# Substitutions in an antibody Fv directed at a Nitrospira MoaD/ThiS family protein

The starting design was an antibody Fv modelled against a MoaD/ThiS family protein, or possibly one domain of it, from an unclassified Nitrospira.

Target: MTPHLHAARIGDVADFREDDAVTIEVPSMLRQYSKGASKLYLAAVSVGDALGQLEASHPLLYRSVCDESGAVRRHVNVFVNTSNIRDLQALDTPLAPGDTMMIIHAVSGG

Starting design: VH: EVQLQQSGAEVVRSGASVKLSCTASGFSLNDVMLHWVKQRPEKGLEWIGWILSNGFTNYVPKFQGKATMTADTSSNTAYLQLSSLTSEDTAVYYCNAEMRYRNGIEEYWGQGTLVTVSA VL: DIVMTQSQKFMSTSVGDRVSITCKASQNIDKNLAWYQQKPGQSPKLMIYSASRRYTGVPDRFTGSGSGTDFTLTISNMQSEDLADYFCQQSDIDLVTFGAGTKLELK

Predicted structure:
């Protein structure tokens, strides 16, 4: 059992942020497709749900992450907190309020 | 016990290369974003970049070509190689592991490795 | 680039004092700010993350506040073990930037 499962207790911390959303962290090279925003906030229940919402709201960001079949591109990684979804349930990976979904490109160098 | 153990101090000649190590115990490098940070007494803390266990890296531009980060998941060890050393590379180098959870984070710092570059 | 400015390099204080250390970001970073403590010969130690969340094991006399560009670390009832360098840090998946630090000293 890793400590992260026990650290997810809601309501135990006095400074718990009032945020009913999943936070999507957008890398700088894709921020032209998020209107400059480094973070987007979605009410999503899975990674696939979040990406589907992005397809509607930010289609160029979506196309940068997913190919025409809806799969995450080979050189793009999506993390929920610090776990790669390829090591989880892929697009079926659950999301809940307080989770962070990071979009990371396969690029050496910054 | 959870920790990051870094390799020992190095004294190396100008122009040479050095490879520093950072071994995790109590957790897997697969579960973290692993950062490297340079510290000189008068220049403060400078972030070098991060590495993920699948080999993805991100470097601050000034360290591209200077620093090369790698990871070996079988030994649970991350490496920082510094090339073409100059006196500006004399510093303490830290590794830092960042884990994010729903509603929280954990992070661990290595003890630091002093690199001294001699003429 | 995001520049983190700590305008005071040194602050003189006494045990029992209330101390406020400030940090200013060159652009809006929301609450993506951490405070670190570092004592001589030691690695940095995380005190506050997300601007105001106390890290595990940090005494409640340490309080972080602010959002956007202006942030403050406050130490109430300063103790001798709190004498250290304090750094602010912003983090972004592409860039991590540290302030230059504020060193707390005894009067």
């Amino acid at each position: 059992m890793t400590p992260h499962l026990h650290a997810a207790r809601i309501g135990d911390v006095a400074d718990f942020r009032e945020d009913d959303a999943v936070t999507i962290e957008v890398p700088s090279m894709l921020r032209q497709y998020s209107k400059g925003a480094s973070k987007l906030y979605l009410a999503a229940v899975s990674v696939g749900d979040a990406l589907g919402q992005l397809e509607a709201s930010h289609p160029l960001l979506y196309r940068s992450v997913c190919d025409e079949s809806g799969a995450v591109r080979r050189h793009v990684n999506v993390f929920v907190n610090t776990s790669n979804i390829r090591d989880l349930q892929a697009l079926d990976t659950p999301l809940a309020p307080g989770d962070t979904m990071m979009i990371i490109h396969a690029v050496s160098g910054g | 016990e959870v920790q990051l153990q870094q390799s020992g101090a190095e004294v190396v000649r100008s122009g040479a290369s050095v490879k520093l190590s950072c071994t995790a115990s109590g957790f897997s490098l697969n579960d973290v974003m692993l950062h490297w940070v340079k510290q000189r007494p008068e220049k403060g803390l400078e972030w070098i970049g991060w590495i993920l266990s699948n080999g993805f890296t991100n470097y601050v531009p000034k360290f591209q070509g200077k620093a090369t980060m790698t990871a070996d998941t079988s030994s649970n060890t991350a490496y920082l190689q510094l090339s073409s050393l100059t006196s500006e590379d004399t510093a303490v180098y830290y590794c830092n592991a960042e884990m994010r959870y729903r509603n929280g984070i954990e992070e661990y710092w290595g003890q630091g490795t002093l690199v001294t570059v001699s003429a | 680039d995001i520049v983190m400015t700590q305008s005071q390099k040194f602050m003189s204080t006494s045990v029992g004092d209330r101390v406020s250390i400030t940090c200013k970001a060159s652009q809006n970073i929301d609450k993506n700010l951490a405070w670190y403590q570092q004592k001589p010969g030691q690695s940095p130690k995380l005190m506050i993350y997300s601007a105001s969340r106390r890290y595990t094991g940090v005494p409640d006399r340490f309080t972080g506040s602010g959002s956007g560009t202006d942030f403050t670390l406050t130490i109430s009832n300063m103790q001798s073990e709190d004498l250290a360098d304090y750094f602010c840090q912003q983090s972004d998946i592409d860039l991590v930037t540290f302030g230059a630090g504020t060193k707390l000293e005894l009067k």

Numbering is sequential along each chain. Binder residues are labelled HC (heavy chain) or LC (light chain), and unlabelled residues belong to the target. All structures and effects were computed, and none was measured experimentally.

HC Met33, HC Trp50 and HC Leu52 covered the hydrophobic strand residues Phe79, Met102 and Ile104. HC Arg100 and HC Arg102 formed salt bridges with Glu25 and Asp99, respectively. LC Asp92 and LC Asp94 paired with Arg31, and LC Asn32 hydrogen-bonded to Lys39. Each variant was compared with the reference, the best design up to that point.

## HC Asn54 to Ala and LC Lys31 to Asn

These substitutions were predicted to be favorable for binding, and the variant became the reference. LC Lys31 had lacked a steady partner, whereas the asparagine hydrogen-bonded to Glu18. HC Ala54 gave up only marginal contact with Asn77 and Asn84, while neighboring HC Ser53 and HC Phe56 settled against Phe79. Either change could have contributed.

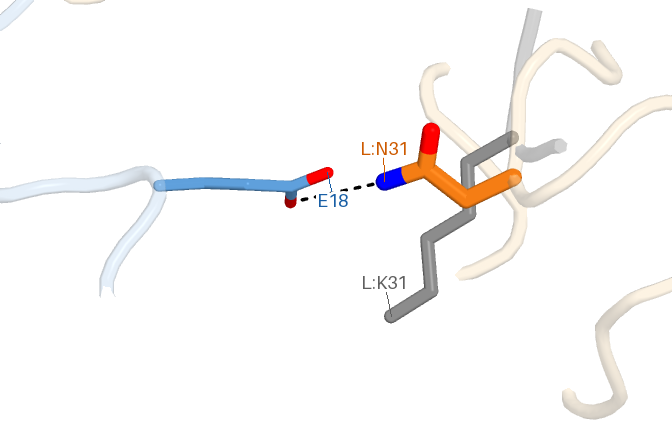
LC Lys31 to Asn beside Glu18, with the old side chain gray, the new one orange and the target blue. In every panel, a dashed line is a polar contact in that particular model; some don't hold up in repeat predictions, and the text doesn't count them.

## HC Tyr101 to Phe and HC Asn103 to Arg

Under this variant, the modelled interaction was essentially unaffected, and the reference stood. Both rings at HC 101 merely grazed Asn81 and Gly98. HC Arg103 kept the backbone hydrogen bond to Gly98 and reached Asp19 and Pro97, without evident benefit.

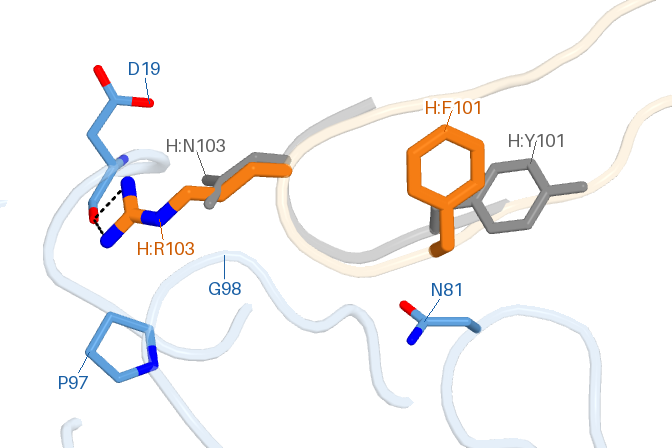
HC Tyr101 to Phe and HC Asn103 to Arg near Asp19, Asn81, Pro97 and Gly98.

## HC Ser53 to Trp and LC Asn28 to Asp

This pair had a neutral influence on predicted binding and was not retained. The tryptophan extended from Phe79 to Asn84 and Arg86 and hydrogen-bonded to Asp87, while LC 28 remained unengaged. Lost light-chain packing against Lys39 and Met102 may have offset the added surface.

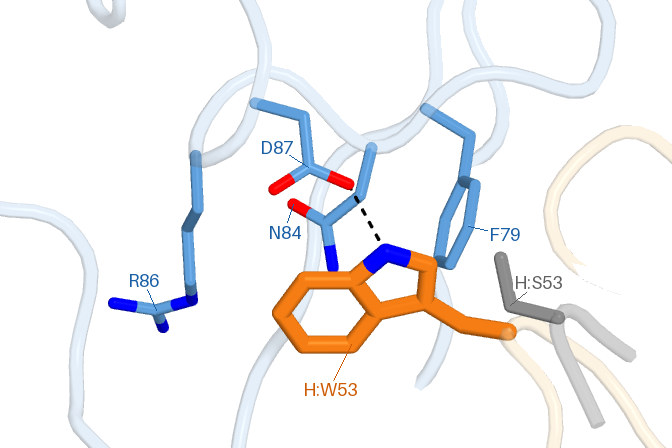
HC Ser53 to Trp with Phe79, Asn84, Arg86 and Asp87.

## HC Arg100 to Leu and HC Asn103 to His

Carrying these substitutions, the binder was predicted to interact far more weakly than the reference, and could not be placed reliably. HC Arg100 had paired with Glu25 and lain against Asn81 and Thr82, while HC Asn103 had bonded to Gly98 through its backbone. Leucine cannot form a salt bridge, a plausible cause, although the histidine's share was unknown.

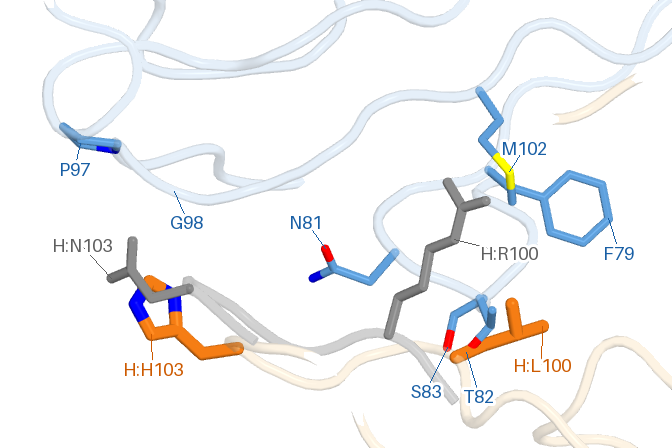
HC Arg100 to Leu and HC Asn103 to His, overlaid on the earlier pose near Asn81, Thr82 and Gly98.

## HC Phe56 to Tyr, HC Tyr101 to Arg, HC Arg102 to Lys and LC Asn32 to Asp

The predicted grip of this variant tightened, making it the reference. In a shifted pose, HC Tyr56 kept the contact with Phe79, met Asn84 and added a hydrogen bond to Asp87. HC Arg101 rested against Asn81, while HC Lys102 relinquished the salt bridge to Asp99. LC Asp32 replaced a neutral hydrogen bond to Lys39 with salt bridges to Lys39 and Arg31, and also bonded to Ser38. An acid suited this basic patch, but no substitution could be credited alone.

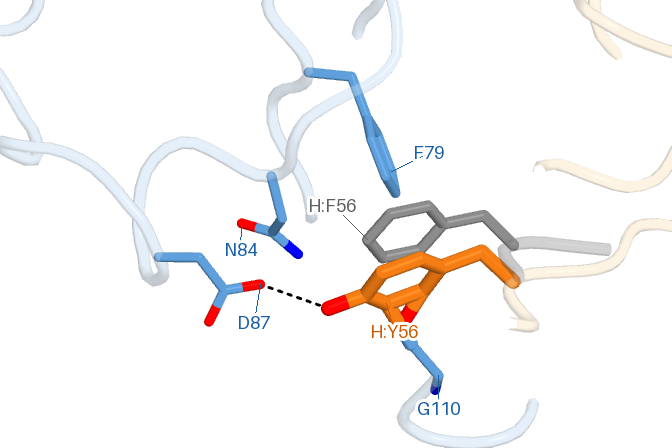
HC Phe56 to Tyr near Phe79, Asn84 and Asp87, with the old binder overlaid on the new pose.

## HC Arg100 to Thr, LC Asp30 to Thr, LC Asp32 to Tyr and LC Asp94 to Ser

For predicted binding, this set was strongly detrimental and was discarded. No dependable pose emerged. It removed the charges facing Glu25, Arg31 and Lys39, along with the aspartates that had contacted Ala37 and Ser28, so several losses may have compounded.

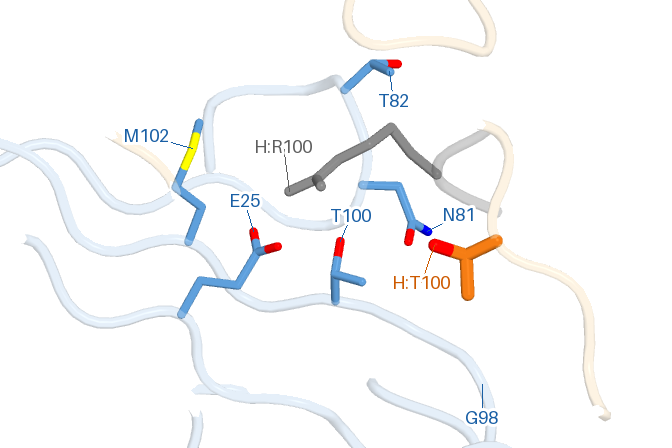
HC Arg100 to Thr, overlaid on the earlier pose near Glu25, Asn81 and Thr82.

## HC Met99 to Thr and LC Asn31 to His

These substitutions were computed to be favorable for binding and were carried forward. LC Asn31 had by then lost its hydrogen bond to Glu18, and the histidine restored it. Neither residue at HC 99 contacted the target steadily, so any effect there was presumably indirect. The pose shifted, and HC Lys102 gained a salt bridge to Glu25, despite approaching the like-charged Lys39. In this new reference, HC Arg101 paired with Asp99, and HC Tyr56 bonded to Asn84 instead of Asp87.

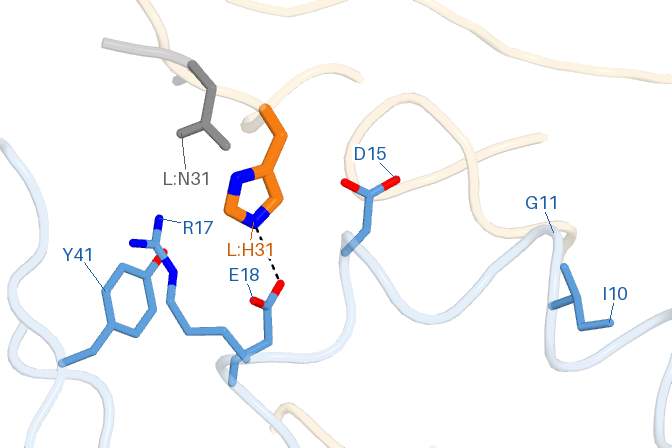
LC Asn31 to His with Asp15, Arg17, Glu18 and Tyr41.

## HC Arg101 to His and LC Asp94 to Ser

Under this variant, the predicted interaction was heavily disfavored, and the reference stood. HC His101 touched Asn81 but lost the arginine's salt bridge to Asp99 and hydrogen bond to the Pro97 backbone. LC Ser94 lost the aspartate's bonds to the side chain and backbone of Ser28. The pose moved, perhaps because both replacements were too short to hold these anchors.

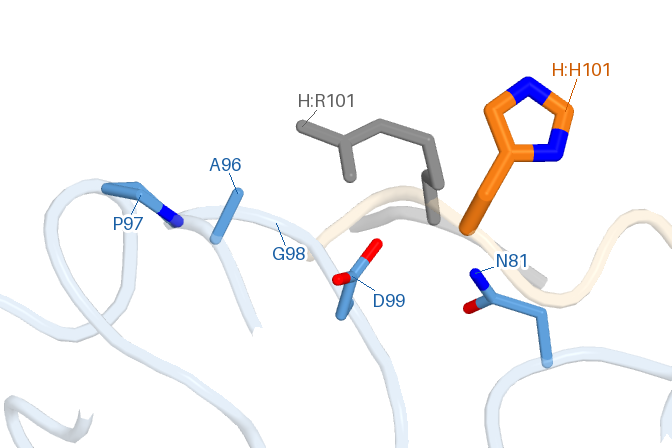
HC Arg101 to His with Asn81, Pro97, Gly98 and Asp99.

## LC Ser52 to Arg and LC Asp94 to Thr

This pair disfavored binding in the model and was not kept. LC 52 remained peripheral, brushing Val13 instead of Asp15. LC Thr94 failed to reproduce the hydrogen bonds to Ser28, and the pose shifted. As with serine, a short hydroxyl side chain seemed a poor replacement for the carboxylate.

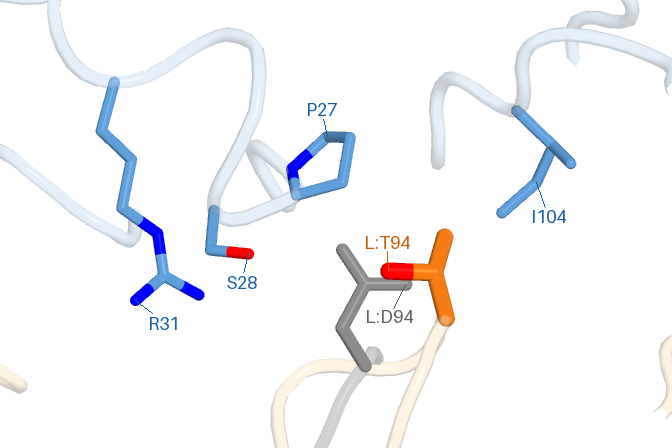
LC Asp94 to Thr with Pro27, Ser28, Arg31 and Ile104.

## HC Asp31 to Asn, HC Tyr56 to Asn, HC Arg100 to Tyr and LC Arg53 to Ile

With these substitutions, the computed interaction was far weaker than that of the reference, which stood. The pose was uncertain. HC Asp31 had only skimmed Thr82, but the other changes removed the ring against Phe79 and the arginines paired with Glu25 and Asp19, making them likelier causes.

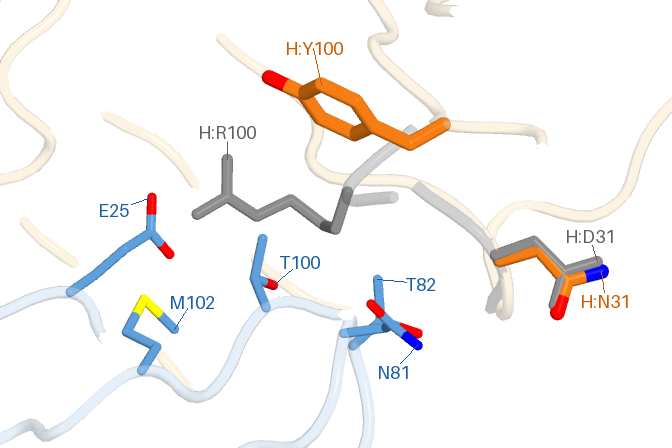
HC Arg100 to Tyr and HC Asp31 to Asn, overlaid on the earlier pose near Glu25 and Thr82.

## HC Asp31 to Ser, HC Leu52 to Phe, HC Arg100 to Gly and LC Ile93 to Tyr

The modelled grip loosened greatly, and the variant, lacking a credible pose, was dropped. Glycine at HC 100 left no side chain for Glu25. Larger rings may also have crowded the sites filled by HC Leu52, against Phe79 and Thr82, and LC Ile93, against Glu25, Pro27 and Met102.

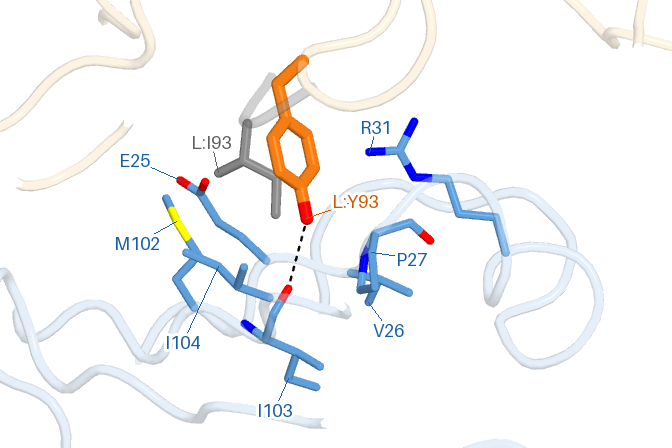
LC Ile93 to Tyr with Glu25, Pro27 and Met102.

## HC Tyr56 to Phe and HC Arg101 to Tyr

For binding, these reversions were predicted to be highly detrimental and were not adopted. HC Phe56 still met Phe79 but had no hydroxyl for Asn84. HC Tyr101 lost the bonds to Asp99 and Pro97, and neighboring HC Lys102 lost Glu25. The reference appeared to depend on polar contacts that the original residues could not supply.

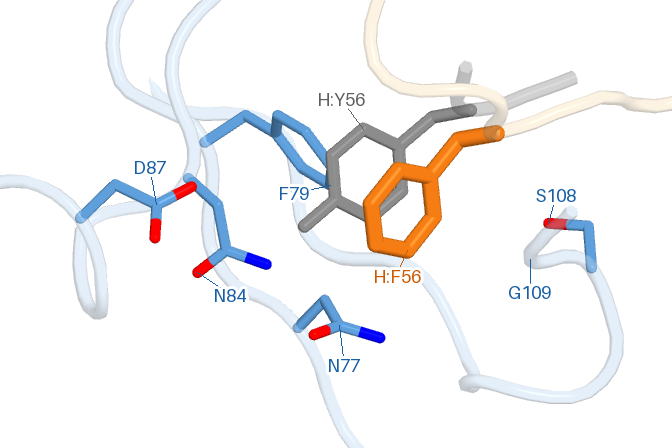
HC Tyr56 to Phe with Asn77, Phe79, Asn84 and Asp87.

## HC Arg100 to Leu and HC Arg101 to Lys

This pair was very unfavorable for predicted binding, leaving the reference unchanged. In a shifted pose, the leucine packed against Asn81 and Met102 but could not pair with Glu25. The lysine preserved the Asp99 salt bridge while losing Pro97 and Gly98. Hydrophobic packing and one retained charge apparently did not replace the two arginines.

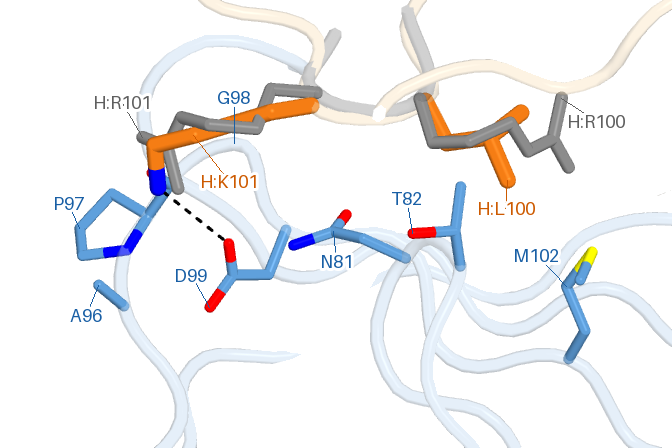
HC Arg100 to Leu and HC Arg101 to Lys with Asn81, Pro97, Asp99 and Met102.

## LC Asp32 to Glu and LC Ser52 to Arg

Under this variant, the computed interaction was about the same, and the reference was kept. The longer acid maintained the Lys39 salt bridge, although it approached the like-charged Glu18. LC Arg52 was again marginal, which pointed to LC Thr94 as the likelier cause of the earlier decline.

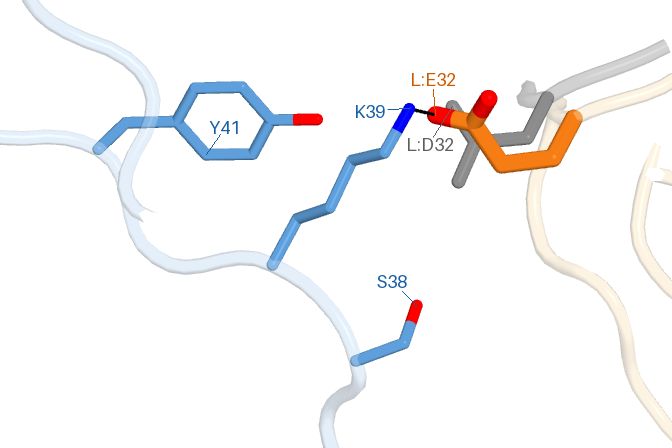
LC Asp32 to Glu with Ser38, Lys39 and Tyr41.

## HC Asn30 to Thr and LC Ser50 to Gly

These substitutions had a neutral influence on modelled binding and were not retained. HC 30 bonded to Thr82 through its backbone, which threonine did equally. LC 50 exchanged glancing contacts with Asp15 and Glu18 for one with Phe16.

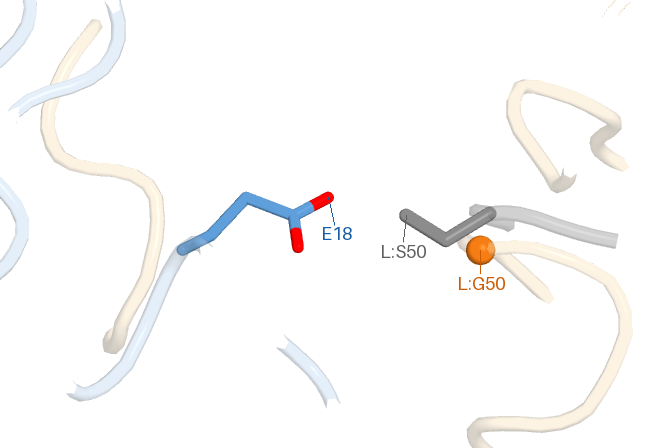
LC Ser50 to Gly beside Glu18.

## HC Val32 to Pro, HC Arg100 to Asp, LC Ser52 to Thr and LC Arg53 to Phe

Carrying this set, the binder was expected to interact far more weakly than the reference, and it was set aside without a trustworthy pose. HC Asp100 would have faced Glu25 with a like charge, and LC Phe53 could not pair with Asp19. The other positions had made little contact, although proline might have distorted its loop.

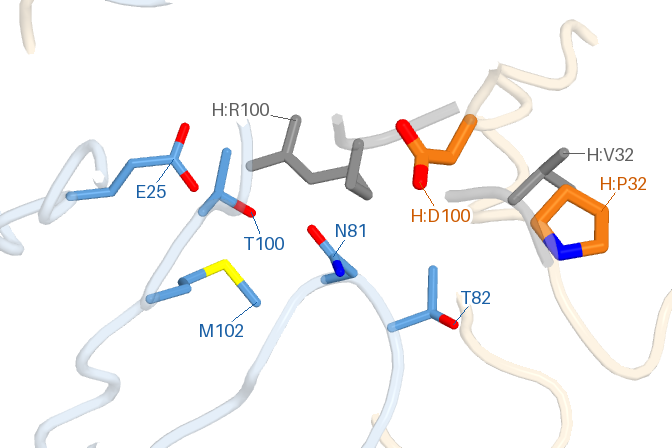
HC Arg100 to Asp and HC Val32 to Pro, overlaid on the earlier pose near Glu25 and Thr82.

## HC Tyr56 to Leu and LC Asp32 to Tyr

The predicted grip loosened sharply, and the reference stood. No reliable placement was found. Leucine lacked the ring and hydroxyl that had engaged Phe79 and Asn84, while tyrosine offered Lys39 no countercharge. Their effects could not be separated.

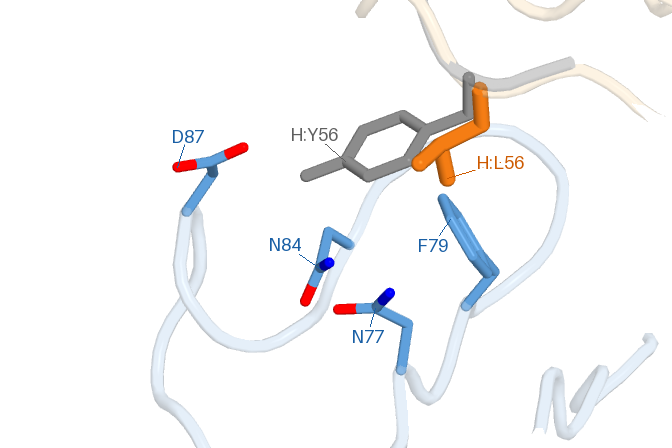
HC Tyr56 to Leu, overlaid on the earlier pose near Phe79 and Asn84.

## HC Val32 to His and HC Arg100 to His

For predicted binding, this pair was severely detrimental and was not kept. HC 32 still only skirted Thr82, whereas HC His100 lost all steady contact, probably being too short and too weakly charged for Glu25. The pose shifted, and HC Arg101 released Pro97 and Gly98.

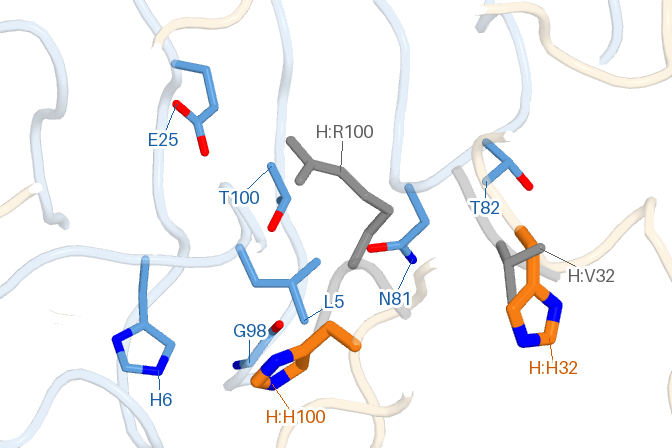
HC Arg100 to His and HC Val32 to His near Glu25, Asn81 and Thr82.

## The final design and the target's preferences

The best design was the reference established by HC Met99 to Thr and LC Asn31 to His. It also carried HC Ala54, HC Tyr56, HC Arg101, HC Lys102 and LC Asp32. It was predicted to bind far better than the starting design, with a confidently modelled interface.

Final design: VH: EVQLQQSGAEVVRSGASVKLSCTASGFSLNDVMLHWVKQRPEKGLEWIGWILSAGYTNYVPKFQGKATMTADTSSNTAYLQLSSLTSEDTAVYYCNAETRRKNGIEEYWGQGTLVTVSA VL: DIVMTQSQKFMSTSVGDRVSITCKASQNIDHDLAWYQQKPGQSPKLMIYSASRRYTGVPDRFTGSGSGTDFTLTISNMQSEDLADYFCQQSDIDLVTFGAGTKLELK

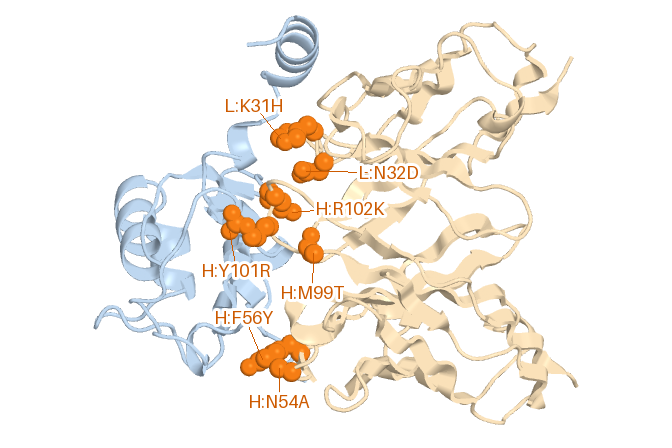
The final complex, with the target pale blue, the binder pale orange and side chains differing from the start as orange spheres.

The predictions favored a hydrophobic center bordered by matched charges. HC Met33, HC Trp50, HC Leu52 and LC Ile93 covered Pro27, Phe79, Met102 and Ile104, and tyrosine at HC 56 combined packing with hydrogen bonding. Long basic side chains at HC 100 to 102 and LC 53 suited Glu25, Asp99 and Asp19, while a hydrogen-bond donor at LC 31 suited Glu18. Lys39, Arg31 and Ser28 were matched by acids at LC 32, LC 92 and LC 94, with glutamate tolerated at LC 32.

Although substitutions were never tested singly, the predictions argued most consistently against replacing HC Arg100, since every such variant fared far worse. They also discouraged replacing HC Arg101 or HC Tyr56, or removing the acids at LC 32 and LC 94. Extra contacts from larger residues at HC 53 and HC 103 brought no predicted gain.